Mutating a minibinder against ribosomal protein bL21

The target was the bacterial large ribosomal subunit protein bL21.

Target sequence: MYAVIRIGGEQHLVRNEDVIQARKMTFAEGEKIKIDDVLLLCDGDEVSVGRPNLQGVSVDAEVRGHGKEKKIVVFKKKRRKGYSRKTGHRQQFTEIKILKIKGEVKDGS

Starting binder: GEEEEEEKKELIKQIILAGIKIAMKIFDKFEEEIKKKAEDEEEAEKEIKEKKKFLVDMFTLAIEIINALDEDQ

The two are predicted to dock like this:
Amino acid sequence: MYAVIRIGGEQHLVRNEDVIQARKMTFAEGEKIKIDDVLLLCDGDEVSVGRPNLQGVSVDAEVRGHGKEKKIVVFKKKRRKGYSRKTGHRQQFTEIKILKIKGEVKDGS
Amino acid sequence: GEEEEEEKKELIKQIILAGIKIAMKIFDKFEEEIKKKAEDEEEAEKEIKEKKKFLVDMFTLAIEIINALDEDQ
């Protein structure tokens, strides 16, 4: 079972117990959230596509924390030898663990 | 007529949905093989995340195409 969700204007492919990095959100670390913006759900052999969202489907998730890529490392003045030059330029992110994809797709029939 | 055009749109949507399922099965197999062959678990997870992001972009496009077919007159 997997789903495509939209968080902060970005799409993510998620399965139960996945950890993703999304654009920074205002939720507190450790806060449990419910993601309603589900664009696609696959349950075994059935794939359902939202128009634009699937109704009756949600994703339970937990905010694991927030971070800034690279800028935290620079402030600590770690060795320059270990500094990577090819980097993902994510300014801020929220790390989210997917707890459970919930719902049944029956409103599309 | 209109029914023929609607049947073509439905066929195209079914082809796209089948492609999504196939791509996910390929990704699942890729994930298994990377985990078996990887010397470093952290490197394996990074590569899996990169491939997953590519897959998400493809699925997002497929979803948009399907929705455009439903809106197109």

All structures and binding outcomes described here were computed, and none was measured in an experiment.

Round 1 combined K21A+A62K. On the binder's first helix, K21 hydrogen-bonded to the backbone of target D45 and lay against D45 and V47, while A62, on the second helix, had no lasting contact. Predicted binding was essentially unchanged, and the starting design remained the template, the running best on which each round was built. A21 touched only D45, and K62 stayed clear of the target. Binder K25 picked up a salt bridge to D45, perhaps offsetting the lost hydrogen bond.

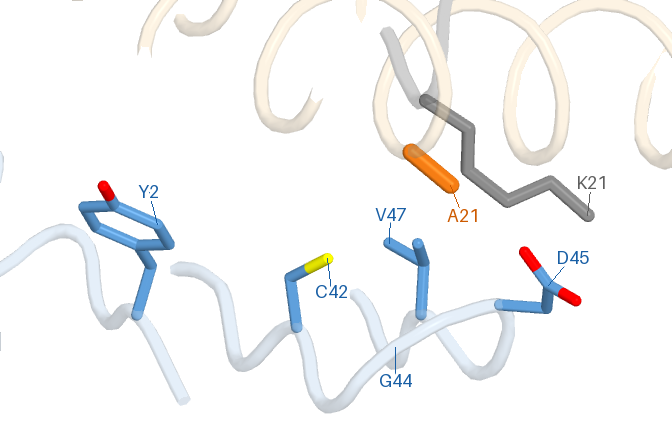
K21A near target D45 and V47, with the old side chain in gray, the new one in orange and target residues in blue. The close-ups each come from a single predicted structure, whose polar contacts are dashed; the discussion ignores those that don't recur across predictions.

Round 2 tried K13R+L17F+K21Y+T60E. Binder K13 sat near the like-charged target R51, L17 rested on V47, K21 met D45 and V47, and T60 touched Q11. The variant came out far behind in the prediction and was dropped. It could not be placed reliably on the target, so there were no contacts to explain the loss or single out a mutation.

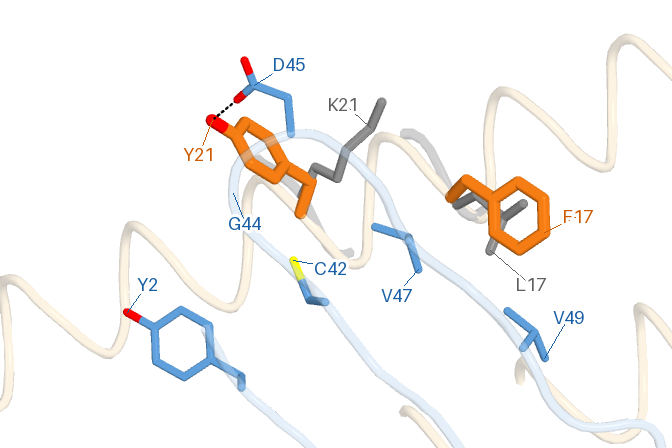
K21Y and L17F with target D45, V47 and V49.

Round 3 was I20S+I63T. Both isoleucines packed against target L40, and I63 also reached V4, L39 and V49. Computed binding went down, and the template stayed. S20 only grazed target Y2, and T63 kept just L40 and V49. Smaller, polar side chains probably covered this hydrophobic patch less well, though the cost could not be divided between them.

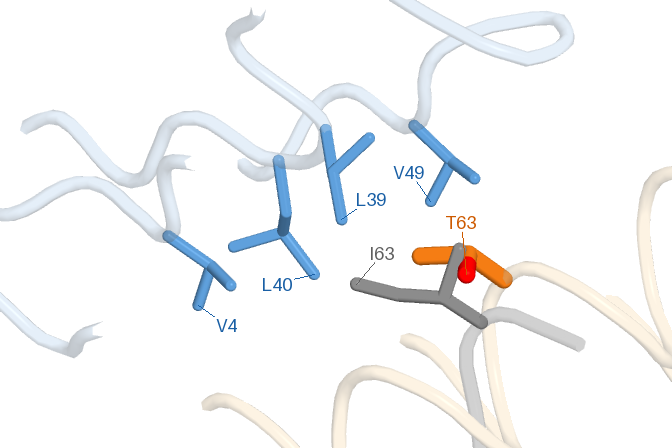
I63T among target V4, L39, L40 and V49.

Round 4 made V56L+F59I+N67Q+D70W along the second helix. V56 lay on target Q11, H12 and L13, and F59 on V4 and L13. N67 hydrogen-bonded to the G50 backbone and touched R51, with which D70 formed a salt bridge. The result was about as good a predicted binder as the template and was not kept. L56 held the same partners, I59 retained L13, and Q67 bonded to the backbone of G50 and P52. W70 spread over V49, G50 and R51, so packing may have replaced what the salt bridge had supplied.

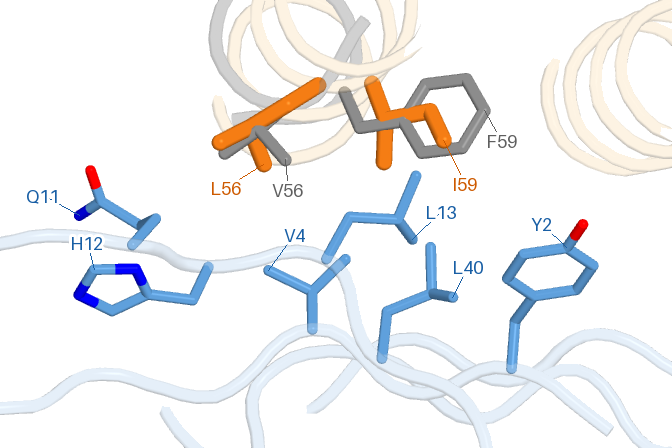
V56L and F59I beside target V4, Q11, H12 and L13.

In round 5, L17Y replaced the leucine resting on target V47. The prediction hardly moved, and the template stood. Y17 reached V49 as well as V47, so there was apparently room for a ring but little reward for it.

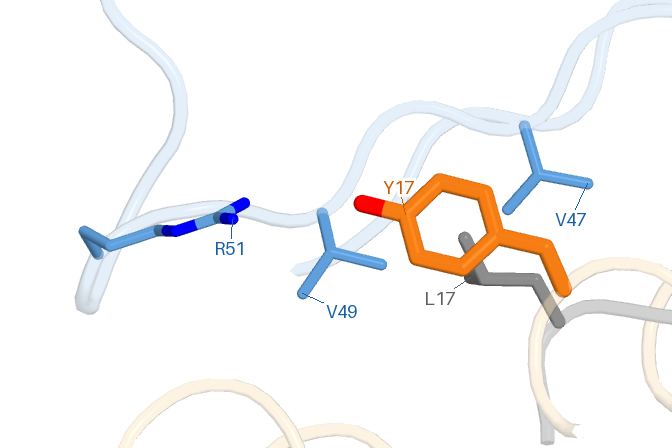
L17Y next to target V47, V49 and R51.

Round 6 reversed a charge with K49E, at a second-helix position with no persistent target contact. Computed binding stayed level, and the mutation was left behind. E49 found no partner either, which likely explains the indifference.

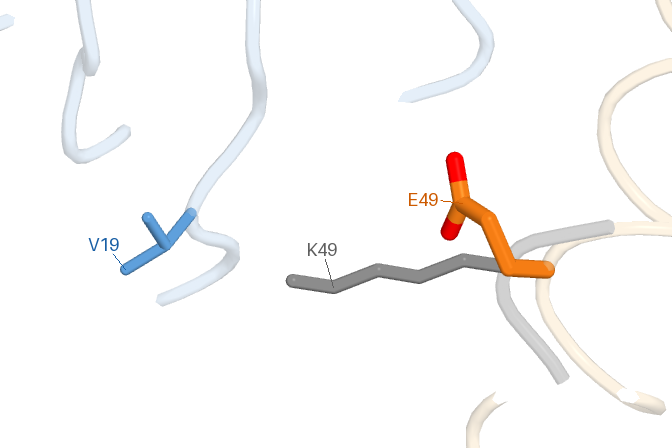
K49E in the vicinity of target V19.

Round 7 took K21A alone, removing the side chain that met target D45 and V47. It scored alongside the template in the prediction and was not adopted. Binder K25 again paired with D45, and binder I20 and M24 gained contacts with V47 and C42. The neighbors seemed able to cover for the lysine.

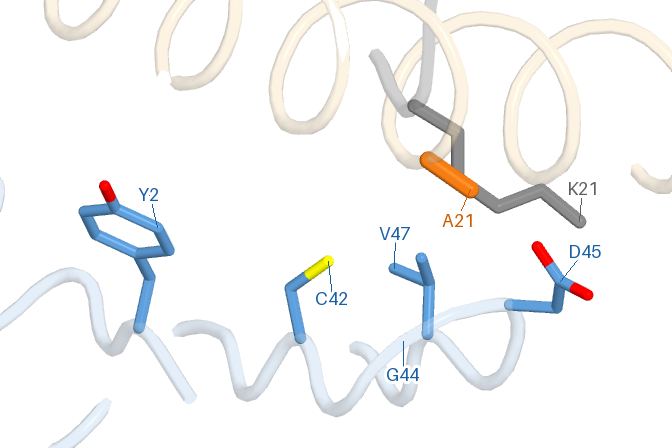
K21A with target C42, D45 and V47.

In round 8, T60Y enlarged the residue touching target Q11. Predicted binding was about the same, so T60 stayed. The tyrosine kept Q11 and extended to L39, an added contact that brought no evident benefit.

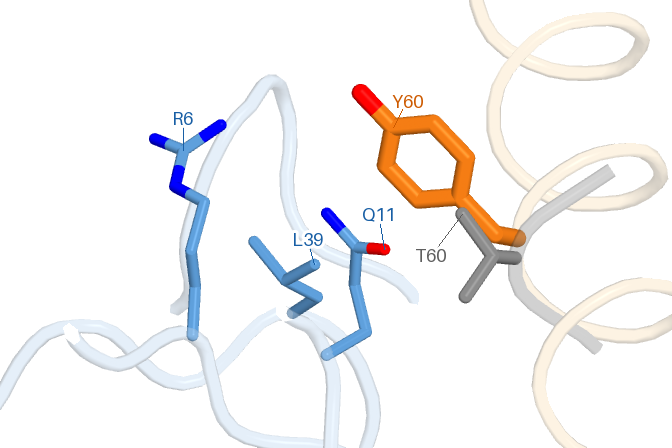
T60Y near target R6, Q11 and L39.

Round 9 tested K21R at the lysine bonded to the target's D45 backbone. The variant drew level in the prediction, leaving the template in place. R21 reproduced both the hydrogen bond and the packing on D45 and V47, as might be expected of another long, basic side chain.

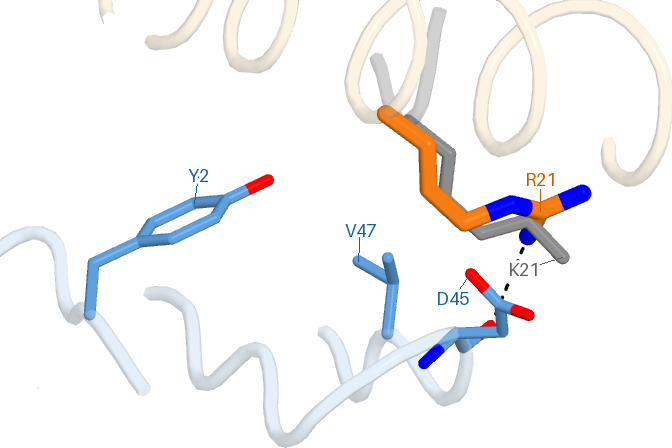
K21R beside target D45 and V47.

Round 10 brought together M24I+V56L+N67Q+D70Q. M24, on the first helix, touched target Y2, L13 and R15; V56 covered Q11 through L13; and N67 and D70 engaged G50 and R51. Computed binding neither rose nor fell appreciably, and the set was put aside. I24 sat on Y2 and C42, L56 added V4, Q67 preserved the G50 bond, and Q70 hydrogen-bonded to R51. Any individual gains and losses may have cancelled.

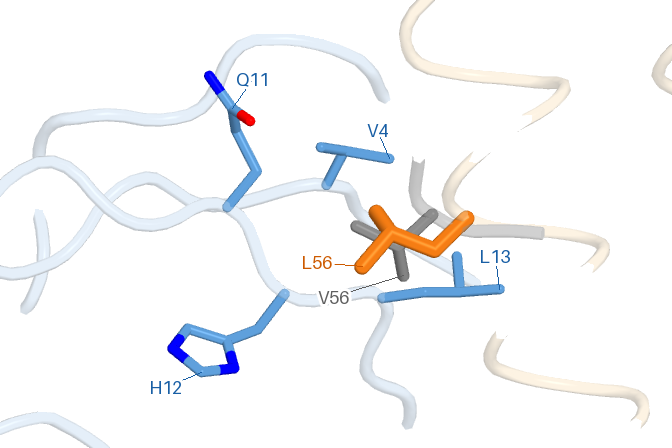
V56L against target V4, Q11, H12 and L13.

Round 11 paired K21A+V56L, altering the contact with target D45 and V47 and the one with Q11 through L13. The prediction was again a near tie, and the template was retained. A21 kept only D45, while L56 reached V4. Since K21A had been neutral alone, the leucine seemed to add little in this setting.

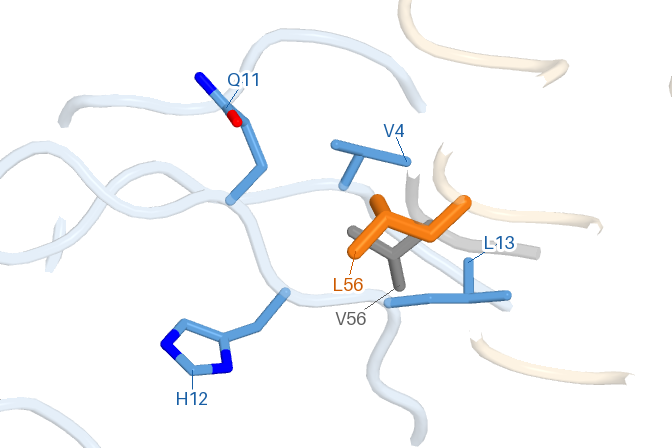
V56L and the surrounding target residues V4, Q11, H12 and L13.

Round 12 introduced K49R where the lysine had made no regular contact. Predicted binding was unchanged, and the arginine was not carried forward. It did reach target Q21, but that contact was probably too peripheral to matter.

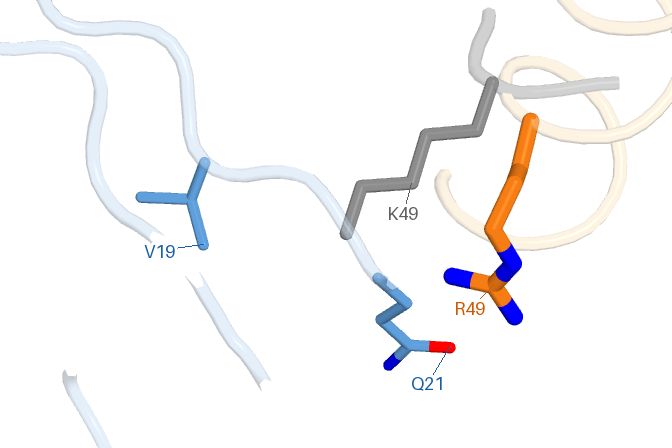
K49R near target V19 and Q21.

In round 13, F59Q removed the ring lying on target V4 and L13. The variant was neither a better nor a poorer predicted binder, so F59 remained. Q59 gave up that packing and hydrogen-bonded to target Y2, which may have compensated.

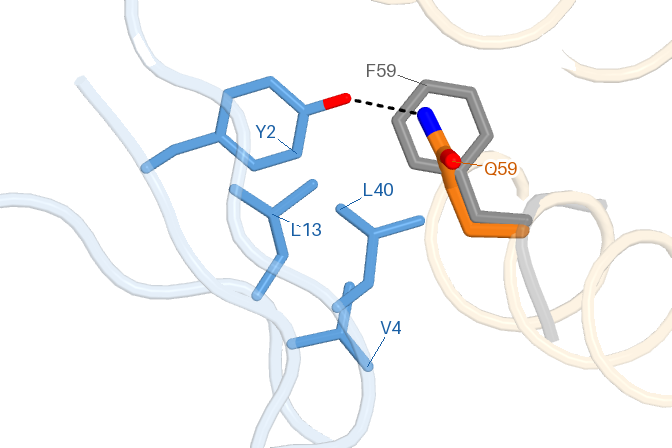
F59Q among target Y2, V4, L13 and L40.

Round 14 made I63Y, at the residue set against target V4, L39, L40 and V49. Computed binding held steady, as did the template. Y63 kept L39 and V49, left V4 and L40, and reached G50 and P52, hydrogen-bonding to the P52 backbone. It looked like an even trade.

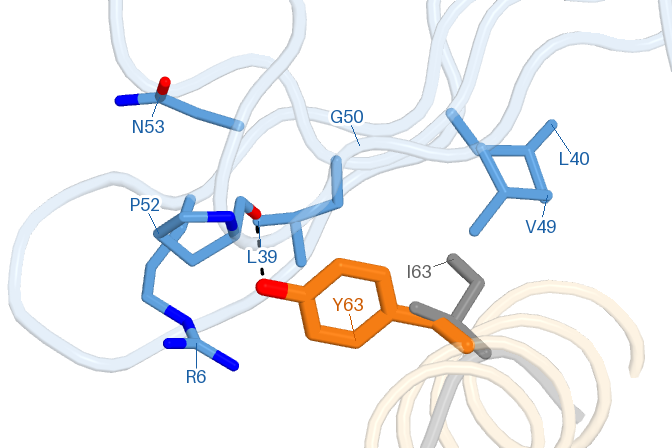
I63Y with target L39, L40, V49, G50 and P52.

Round 15 tried L17K+T60L, changing the residues on target V47 and Q11. The pair came out ahead in the prediction and became the new template. K17 still lay along V47 and now hydrogen-bonded to its backbone, L60 stayed on Q11, and binder I20 lost touch with L40. A lysine can pack with its aliphatic stem while its amine bonds to a carbonyl, and leucine favors a helix more than threonine does. Either could have helped, as neither was tested alone.

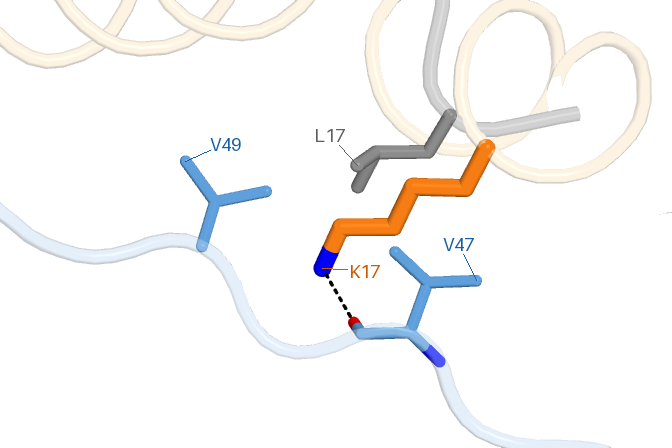
L17K beside target V47 and V49.

Round 16 applied D70R to the aspartate that lay against target R51 and formed a salt bridge with it. Predicted binding improved, and R70 joined the template. The arginine hydrogen-bonded to the backbone of V49 and G50 and packed against V49 and R51. Those contacts presumably outweighed both the lost salt bridge and the new proximity of like charges.

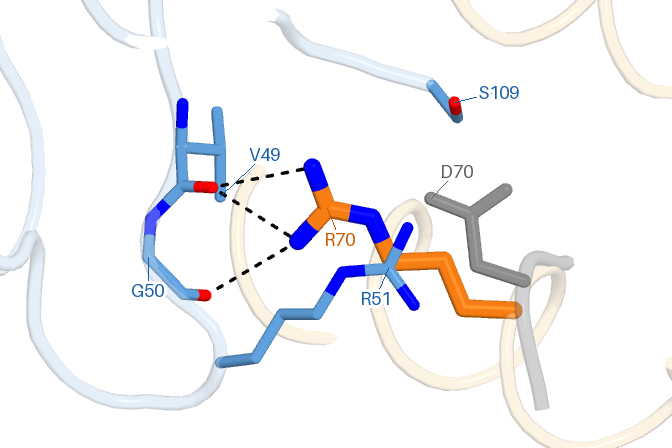
D70R with target V49, G50 and R51.

Round 17 combined E5I+A23N+V56L+F59I. E5 and A23, on the first helix, had no lasting target contacts. In this template V56 touched target Q11 and L13, and F59 touched Y2, V4 and L13. Computed binding went up, and all four mutations were carried forward. L56 added V4 and H12, I59 kept only L13, and I5 and N23 stayed off the target. Binder M24 exchanged L13 and R15 for C42, and binder D28 gained a hydrogen bond to Y2. Repacking may have helped, but V56L+F59I had also been part of the neutral round 4, so the contacts did not settle the cause.

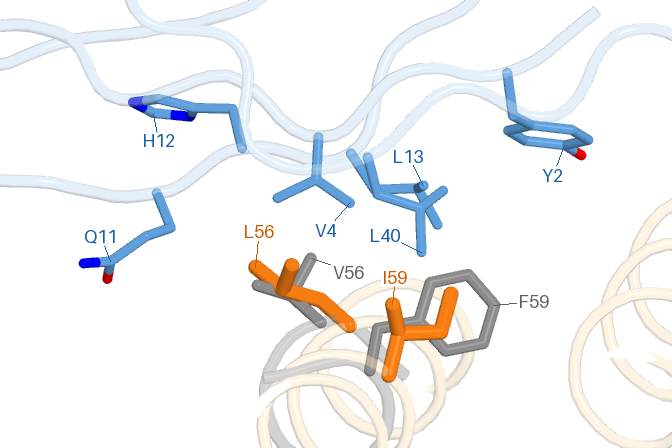
V56L and F59I among target Y2, V4, Q11, H12 and L13.

Round 18 tested K17E+I63V. K17 packed on target V47 and bonded to its backbone, and I63 rested on L40 and V49. The variant was a poorer predicted binder and was discarded. E17 still touched V47 but lost the hydrogen bond, as a carboxylate cannot donate one to a carbonyl. V63 kept the same partners with a smaller side chain. The missing bond, thinner packing or both could have been responsible.

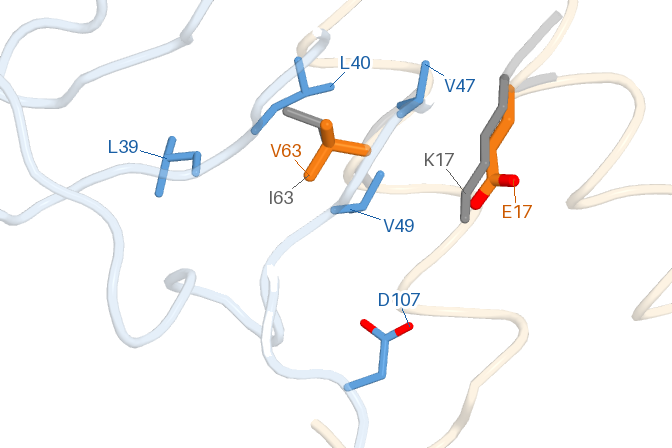
I63V and K17E near target L40, V47 and V49.

Round 19 was K52W+R70D. On the second helix, K52 packed on target L13, bonded to its backbone and formed a salt bridge with D18, close to the like-charged R15. R70 held the V49 and G50 backbone and, in this template, paired with target D107. Predicted binding was reduced, and the template was kept. W52 spread over Y2, L13, V14 and R15 and retained the L13 bond, but the D18 salt bridge went, as did binder D28's with R15. D70 regained its bridge to R51 at the expense of the backbone bonds and D107. Given round 16, the reversion probably contributed, while the tryptophan's own effect remained unclear.

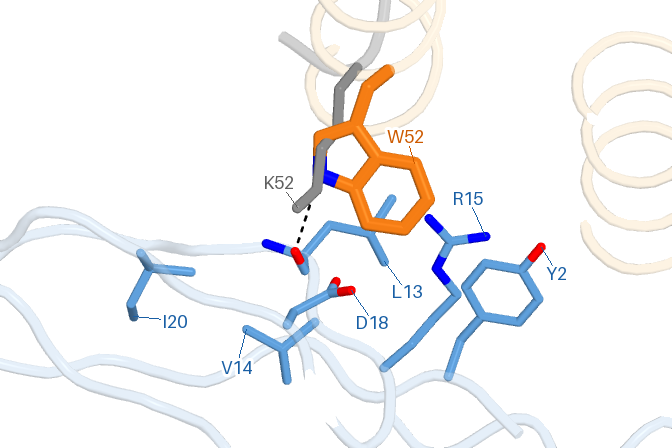
K52W beside target Y2, L13, V14, R15 and D18.

The best design overall came from round 17 and carried E5I+L17K+A23N+V56L+F59I+T60L+D70R. It scored far above the start in predicted binding, and its interface was modelled with confidence.

Final binder: GEEEIEEKKELIKQIIKAGIKINMKIFDKFEEEIKKKAEDEEEAEKEIKEKKKFLLDMILLAIEIINALREDQ

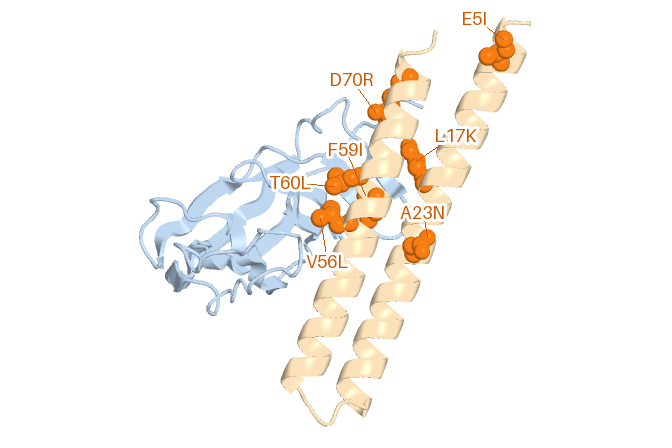
The whole final complex, with the target in pale blue, the binder in pale orange and side chains that differ from the start as orange spheres.

Taken together, the predictions favored a hydrophobic helical face laid over the target's strands. Binder L55, L56 and I59 covered target L13, L56 and L60 met Q11, I63 and I66 covered V49, with I63 also on L40, and I20 and M24 lay on V47, Y2 and C42. Position 63 appeared to need at least the bulk of isoleucine, although the threonine and valine variants each carried another mutation. Position 59 was more forgiving, and extra aromatic bulk at 17, 60 or 63 bought nothing alone.

Around that face, the predictions favored long, basic side chains able to donate hydrogen bonds to the target backbone. Arginine at binder position 70, reaching V49 and G50, was the clearest case, and lysine at 17, reaching V47, was supported only in combination. Binder N67 bonded to G50, D28 and E31 paired with R15, and K52 paired with D18, though none of these was tested in isolation. Positions 21 and 49 tolerated varied side chains. The changes to avoid, by these predictions, were small polar residues at 20 and 63 together, the K13R+L17F+K21Y+T60E combination, and acidic residues at 70 and probably 17, even where a nearby target arginine made a salt bridge look attractive.